The target was a bacterial DNA-binding transcriptional regulator of the PadR family.

Target sequence: MENNDAVQSILSELRRGVIVIAVLSQLKEEQYGYSLLKRLADQGFEMDQGTLYPLLRRLESQGLLQSIWRIEDDAHPRRYYVISSAGTDALVRLMNEWNQIVGTVQKML

Starting binder: QNLSEEEIIAEALWRLADLYDYYAEEYKEASGEEAYELKQKLKQIKSAARALRKIEKDEEKRKFLEKMIKTIDELLSQ

Folding the sequences together gives this model.
């Protein structure tokens, strides 16, 4: 009866395991939160704003992102994010670890 | 939580900016019942921005809040 809900919960956990890689990969150029949300969705990686925005703040507090507050005369005031040098190094390491995990799991199948 | 008053205000500003960033964009593309609900959220964000502006001492952050309020008013007048 509720198998779909259980599977969706498990899928959400799987996506959370790789969400940092997805977010960092899209911040090589400045993005504001909403544009990042849409860019991820367009690539098939949908997430709620309630997940993305707190993650951005956590990554910034960890030094993996930088942010800038901008006020433009003819545009919405926005907070922009971009990957830091530490974030770039972390992304490389995360991709290496991801590849190791994928290889390991595939051997178990 | 051992946040200073300054850190608490900064956290409130960041959270409010996140809400504005999301809901202002959603409102632009909404219609019908969805637009009505988003309008109510934008009114709440504006009220919070006015309250936060009263206690925010950083001039750049105060200008950010002022622009947010102005932009919400423009969106809601359409």
């Amino acid at each position: 009866m509720e198998n779909n809900d259980a599977v969706q919960s498990i899928l959400s956990e799987l996506r959370r395991g790789v969400i940092v890689i997805a977010v960092l990969s899209q911040l090589k150029e400045e993005q504001y939160g909403y544009s990042l949300l849409k860019r991820l969705a367009d690539q098939g990686f949908e997430m709620d704003q309630g997940t993305l925005y707190p993650l951005l703040r956590r990554l910034e507090s960890q030094g993996l992102l930088q942010s800038i507050w901008r006020i433009e005369d003819d545009a919405h005031p926005r907070r922009y994010y971009v990957i830091s040098s530490a974030g770039t190094d972390a992304l490389v390491r995360l991709m290496n670890e991801w590849n190791q995990i994928v290889g390991t799991v595939q051997k178990m199948l | 939580q051992n946040l200073s008053e300054e850190e608490i205000i900064a956290e409130a500003l960041w959270r409010l900016a996140d809400l504005y960033d999301y809901y202002a964009e959603e409102y632009k593309e909404a219609s019908g019942e969805e637009a009505y609900e988003l309008k109510q959220k934008l009114k709440q964000i504006k009220s919070a921005a006015r309250a936060l502006r009263k206690i925010e001492k950083d001039e750049e952050k105060r200008k950010f809040l002022e622009k947010m309020i102005k932009t919400i008013d423009e969106l809601l007048s359409q």

All structures and effects here came from computation, not from experiment.

## Mutant 1: A17S

We begin with A17S, in the binder's first helix, where alanine rested against the target's Trp69. Predicted affinity was essentially unchanged, so the starting design remained the running best. Serine kept that contact, suggesting that either small residue fit, although binder Tyr20 lost its hydrogen bond to target His76.

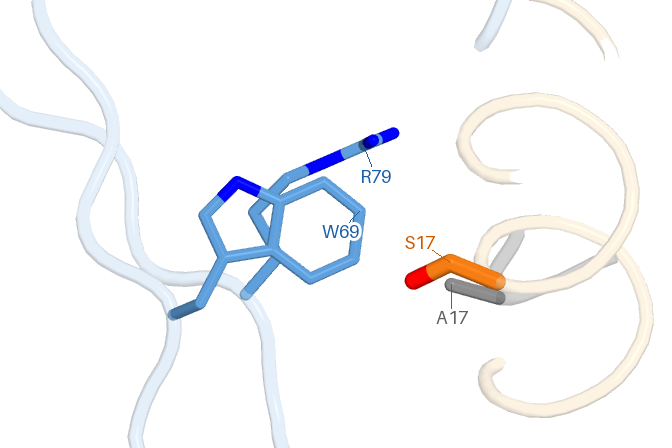
A17S beside target Trp69 and Arg79, with the old side chain gray, the new one orange and target residues blue. Here and below, any dashes link polar atoms that lie close in one sampled model; the description keeps to bonds found in a majority of the models.

## Mutant 2: L13A

One turn earlier, L13A shortened a leucine that also lay against target Trp69. This was predicted to impair binding. Alanine hardly reached the ring, and a new contact there from binder Glu60 apparently could not replace the lost hydrophobic surface.

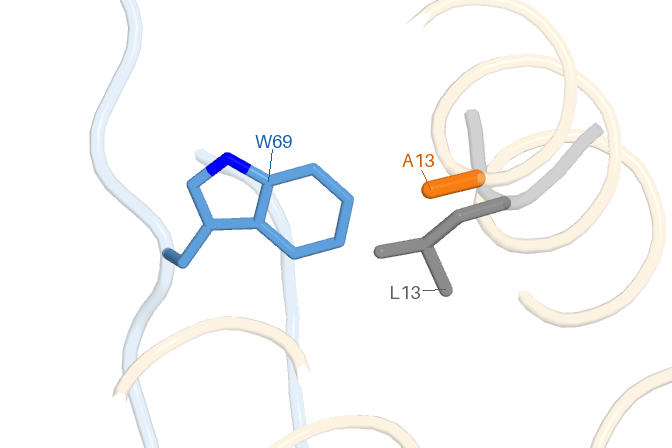
L13A beside target Trp69.

## Mutant 3: F64K

Over in the third helix, F64K replaced a phenylalanine nestled among target Trp69, Ile71, Pro77 and Arg78. Predicted affinity decreased sharply. Lysine touched only Trp69, and binder Lys28 and Lys61 lost contacts too. A flexible, charged chain probably suited this largely nonpolar pocket poorly.

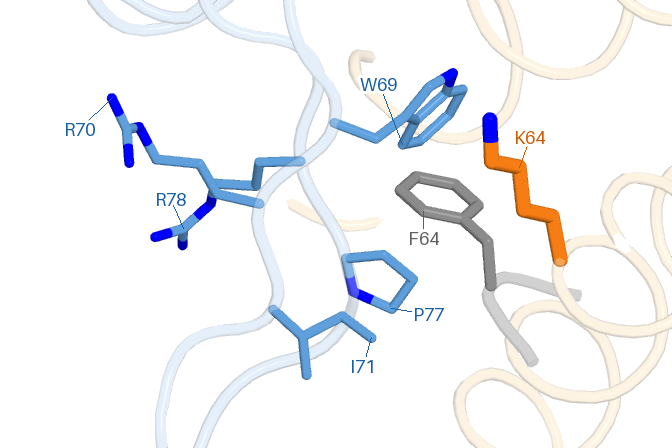
F64K among target Trp69, Ile71, Pro77 and Arg78.

## Mutant 4: E60H

A turn away, E60H changed a glutamate that only grazed target Trp69 and Ile71. The mutant was expected to be a stronger binder and became the running best. Histidine lay against both residues and hydrogen-bonded to the Trp69 backbone, which likely outweighed the packing that binder Tyr20 and Leu75 lost at target His76.

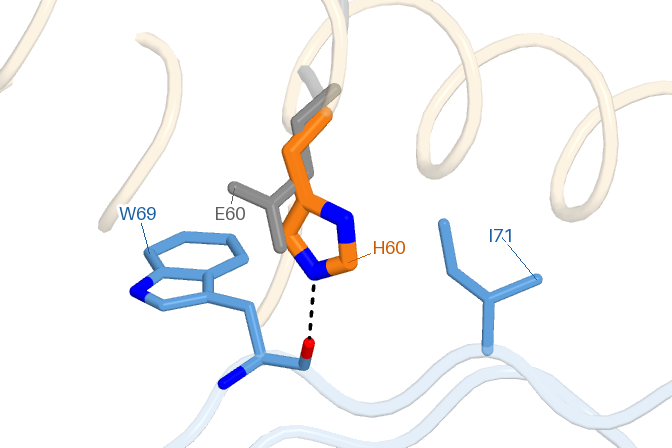
E60H beside target Trp69 and Ile71.

## Mutant 5: E25D

With His60 carried forward, E25D shortened a first-helix glutamate that touched target Tyr34 and formed a salt bridge with Arg78. Predicted binding held level, and the mutation was not kept. Aspartate preserved both interactions, so the acid's exact length seemed unimportant.

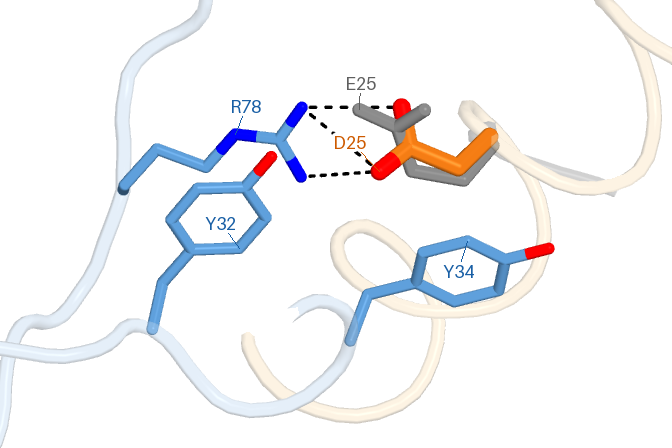
E25D near target Tyr32, Tyr34 and Arg78.

## Mutant 6: K28R

Further along that helix, K28R replaced a lysine that touched and hydrogen-bonded to target His76, close to the positive Arg78. Predicted affinity hardly moved, and lysine stayed. Arginine reproduced the contacts and presumably any charge repulsion as well.

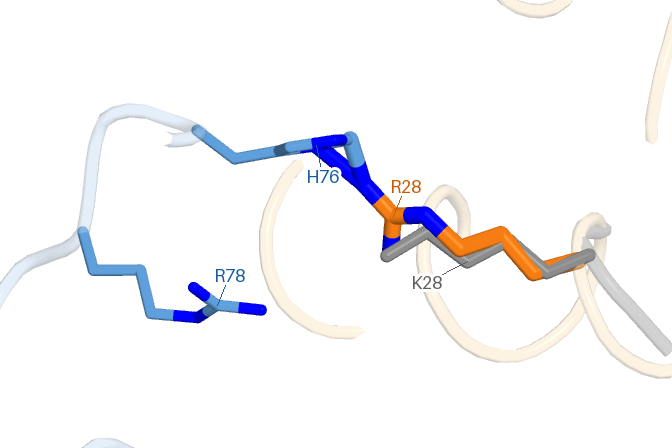
K28R near target His76 and Arg78.

## Mutant 7: D21H

D21H changed a first-helix aspartate that hydrogen-bonded to the target's Tyr34 backbone and to Tyr53, against which it also rested. The mutant was expected to be a far weaker binder. It could not be placed reliably on the target, leaving its contacts unknown. Perhaps the larger ring could not reproduce the carboxylate's hydrogen bonds.

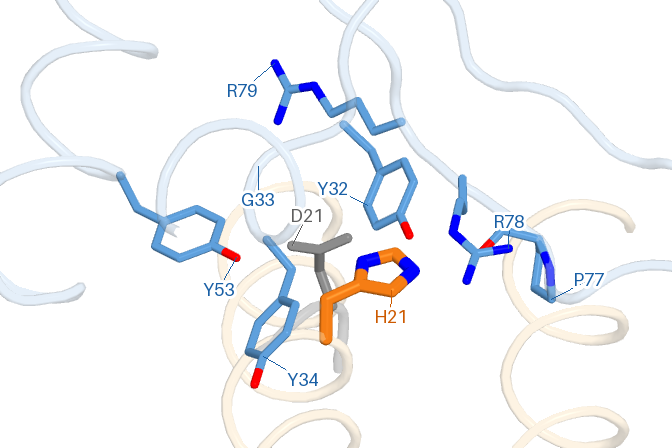
D21H laid onto the earlier design's pose, near target Tyr34, Tyr53 and Arg78.

## Mutant 8: Y22F

Next door, Y22F removed the hydroxyl from a tyrosine lying against target Tyr34, Leu37, Gln49 and Tyr53. The mutation was predicted to leave binding much the same and was not adopted. Phenylalanine kept all those neighbors, suggesting that the hydroxyl added little.

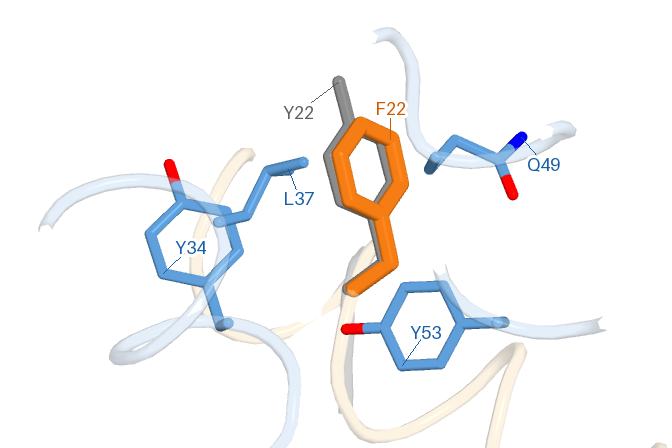
Y22F among target Tyr34, Leu37, Gln49 and Tyr53.

## Mutant 9: F64H

F64H takes us back to the third-helix phenylalanine, which by then contacted target Trp69, Arg70, Ile71, Pro77 and Arg78. It was predicted to impair binding severely. Histidine reached only Trp69 and Ile71, while binder His60 and Lys61 lost their packing. A smaller, more polar ring apparently could not fill the pocket.

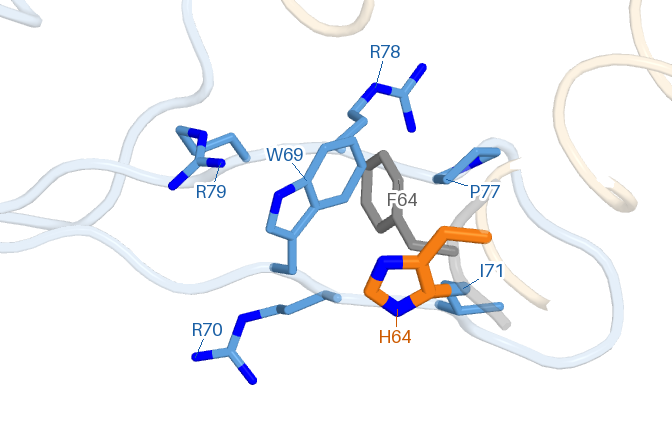
F64H among target Trp69, Arg70, Ile71, Pro77 and Arg78.

## Mutant 10: E25L

E25L put leucine in place of the glutamate that touched target Tyr34 and paired with Arg78. Predicted affinity decreased greatly. Leucine met target Tyr32 and Tyr34, but the salt bridge vanished, and binder Lys28 and His60 lost interactions too. Recall that aspartate was tolerated: the negative charge was probably what mattered.

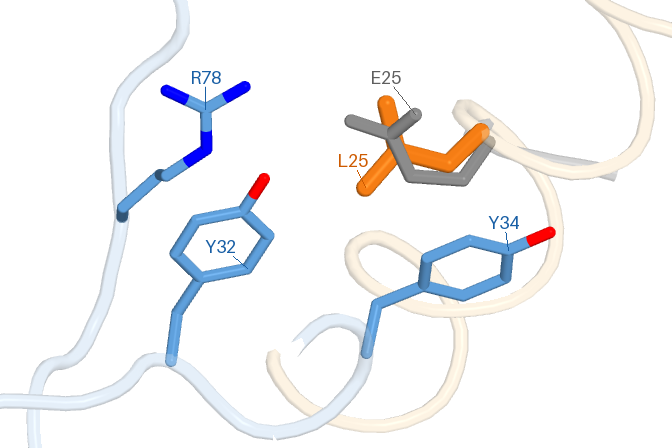
E25L near target Tyr32, Tyr34 and Arg78.

## Mutant 11: W14S

In the first helix, W14S replaced a tryptophan lying against target Arg57 and Arg79. This was predicted to improve binding, and it joined E60H in the running best.

Serine hydrogen-bonded to Arg79 through both side chain and backbone. Binder Glu11 lost its salt bridge to target Arg57, but binder Asp18 gained one, along with a hydrogen bond to target Tyr81. Removing the bulky ring may have let this polar network form.

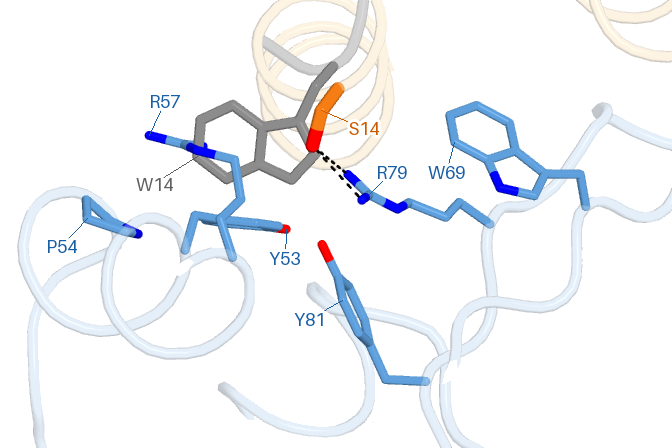
W14S near target Tyr53, Arg57, Arg79 and Tyr81.

## Mutant 12: E26D

E26D shortened a first-helix glutamate that rested on target Tyr34 and hydrogen-bonded to it. The result was expected to be a weaker binder. Aspartate scarcely met the tyrosine, so here, unlike at position 25, reach seemed to matter.

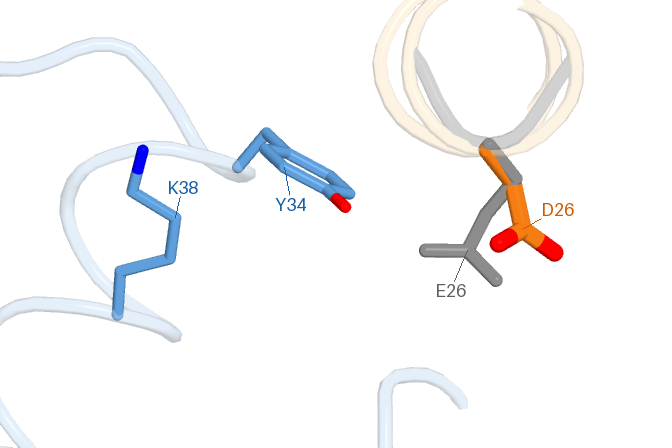
E26D near target Tyr34 and Lys38.

## Mutant 13: D21K

D21K reversed the charge of the aspartate bonded to target Tyr53 and the Tyr34 backbone. A large decrease in predicted affinity followed. No dependable model of the complex emerged, but lysine cannot accept hydrogen bonds as aspartate does, which offered a plausible reason.

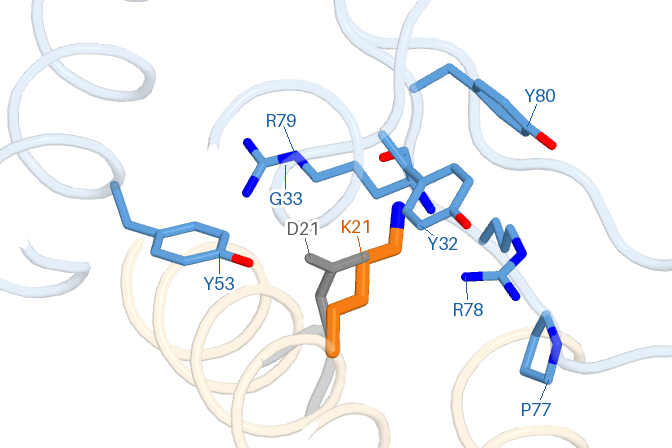
D21K laid onto the earlier design's pose, near target Tyr53, Arg78 and Arg79.

## Mutant 14: D21Y

D21Y exchanged that same aspartate, with its bonds to target Tyr34 and Tyr53, for an aromatic residue. It was predicted to impair binding greatly. The binder shifted, with tyrosine against target Tyr53 and Arg57, and binder Ser14 lost its backbone hydrogen bond to target Arg79. The ring was probably too large for the original arrangement.

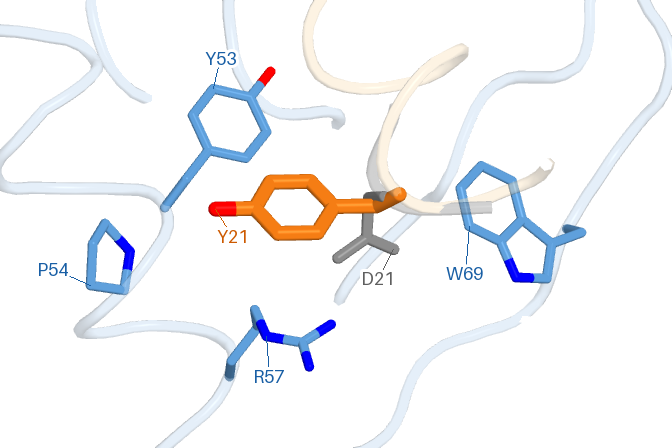
D21Y with the old binder laid onto the new pose, near target Tyr53, Pro54, Arg57 and Trp69.

## Mutant 15: L75R

Late in the third helix, L75R replaced a leucine that was again touching target His76. Predicted affinity stayed about level, so leucine remained. Arginine only brushed His76, while binder Tyr20 regained contact with it, possibly compensating.

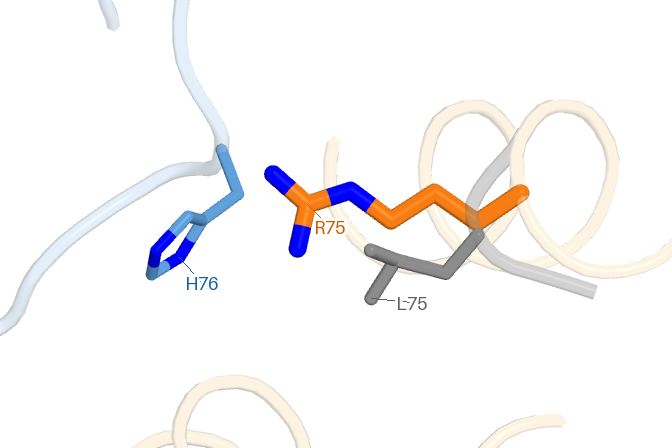
L75R beside target His76.

## Mutant 16: K61E

K61E reversed the charge of a third-helix lysine lying against target Trp69. Predicted affinity decreased. Glutamate found no lasting contact, and binder Asp18 lost its hydrogen bond to target Tyr81. Lysine's long chain and positive charge likely suited the electron-rich tryptophan ring better.

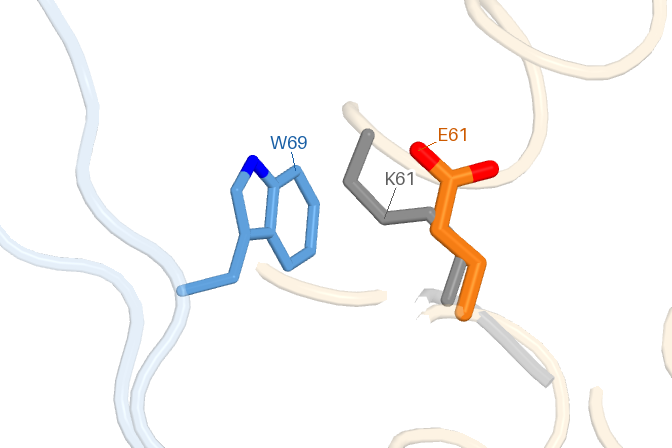
K61E beside target Trp69.

## Mutant 17: R15M

R15M removed a first-helix arginine that touched target Arg57 despite their like charges. No appreciable change in binding was predicted, and arginine was retained. Methionine kept the contact without the charge, suggesting that the repulsion had cost little.

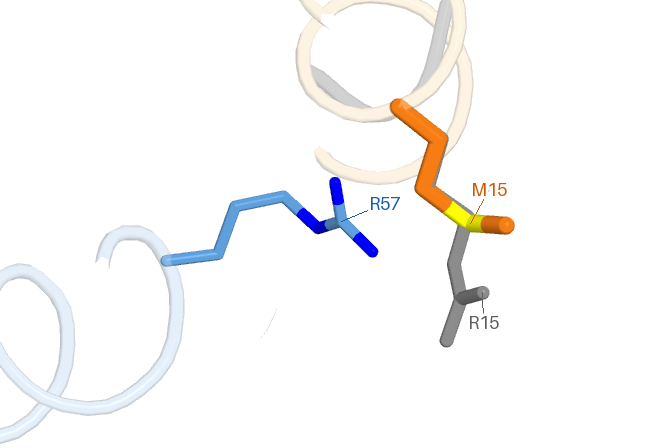
R15M beside target Arg57.

## Mutant 18: Y20L

Y20L replaced a first-helix tyrosine resting on target Pro77. This mutant was expected to be a weaker binder. Yet leucine still touched Pro77, and contacts appeared elsewhere, including a salt bridge from binder Asp21 to target Arg78. The contacts did not explain this result.

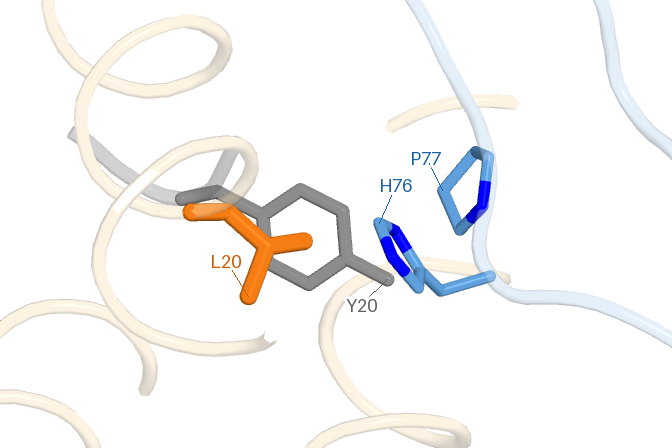
Y20L near target His76 and Pro77.

## Mutant 19: Y22Q

Y22Q removed the ring that lay against target Tyr34, Leu37, Gln49 and Tyr53. Predicted affinity decreased steeply. Glutamine hydrogen-bonded to Gln49 and still touched Tyr53, but lost Tyr34 and Leu37, and binder Glu26 also let go of Tyr34. Since phenylalanine was tolerated, the broad aromatic surface was probably the key.

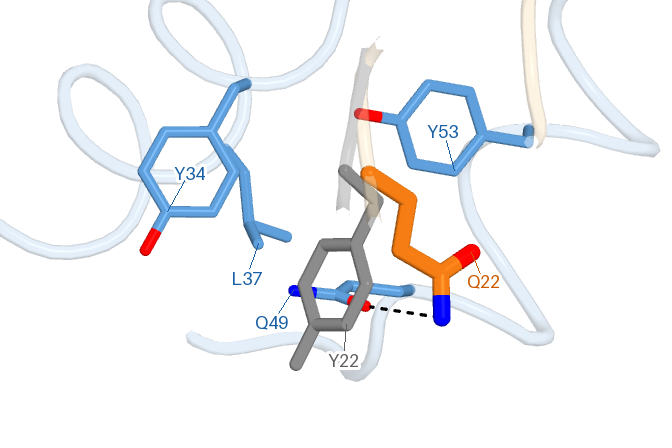
Y22Q among target Tyr34, Leu37, Gln49 and Tyr53.

## What the predictions favored

The overall best was E60H/W14S, which had a confidently modelled interface and was expected to be a far stronger binder than the starting design.

Final binder: QNLSEEEIIAEALSRLADLYDYYAEEYKEASGEEAYELKQKLKQIKSAARALRKIEKDEHKRKFLEKMIKTIDELLSQ

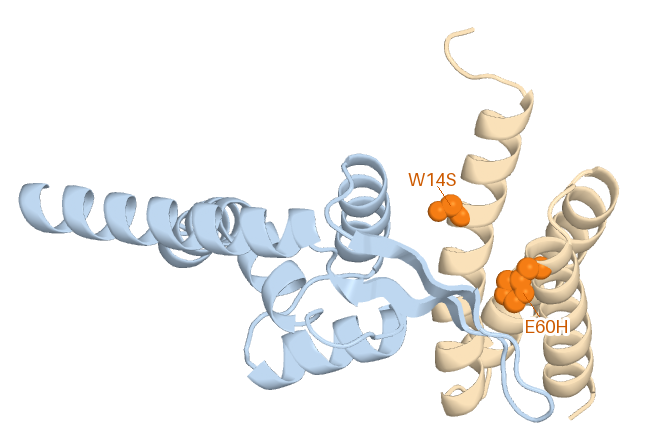
The final complex, with the target pale blue, the binder pale orange and the E60H/W14S side chains as orange spheres.

So what did this target want? The predictions depended most on four binder positions. They favored aspartate at 21 to hydrogen-bond with target Tyr53 and the Tyr34 backbone, an aromatic ring at 22 against those tyrosines, an acid at 25 facing Arg78, and phenylalanine at 64 among Trp69, Ile71 and Pro77.

Around target Trp69, they favored binder Leu13, His60 and Lys61. Near target Arg57 and Arg79, they preferred a small, polar serine to tryptophan at binder position 14. They also favored glutamate's reach at 26 and tyrosine over leucine at 20, while positions 15, 17, 28 and 75 tolerated the one substitution tried at each.

The changes to avoid, by these predictions, were bulky or positive residues at 21, polar replacements for the rings at 22 and 64, loss of the charge at 25, shorter side chains at 13 and 26, and an acid at 61.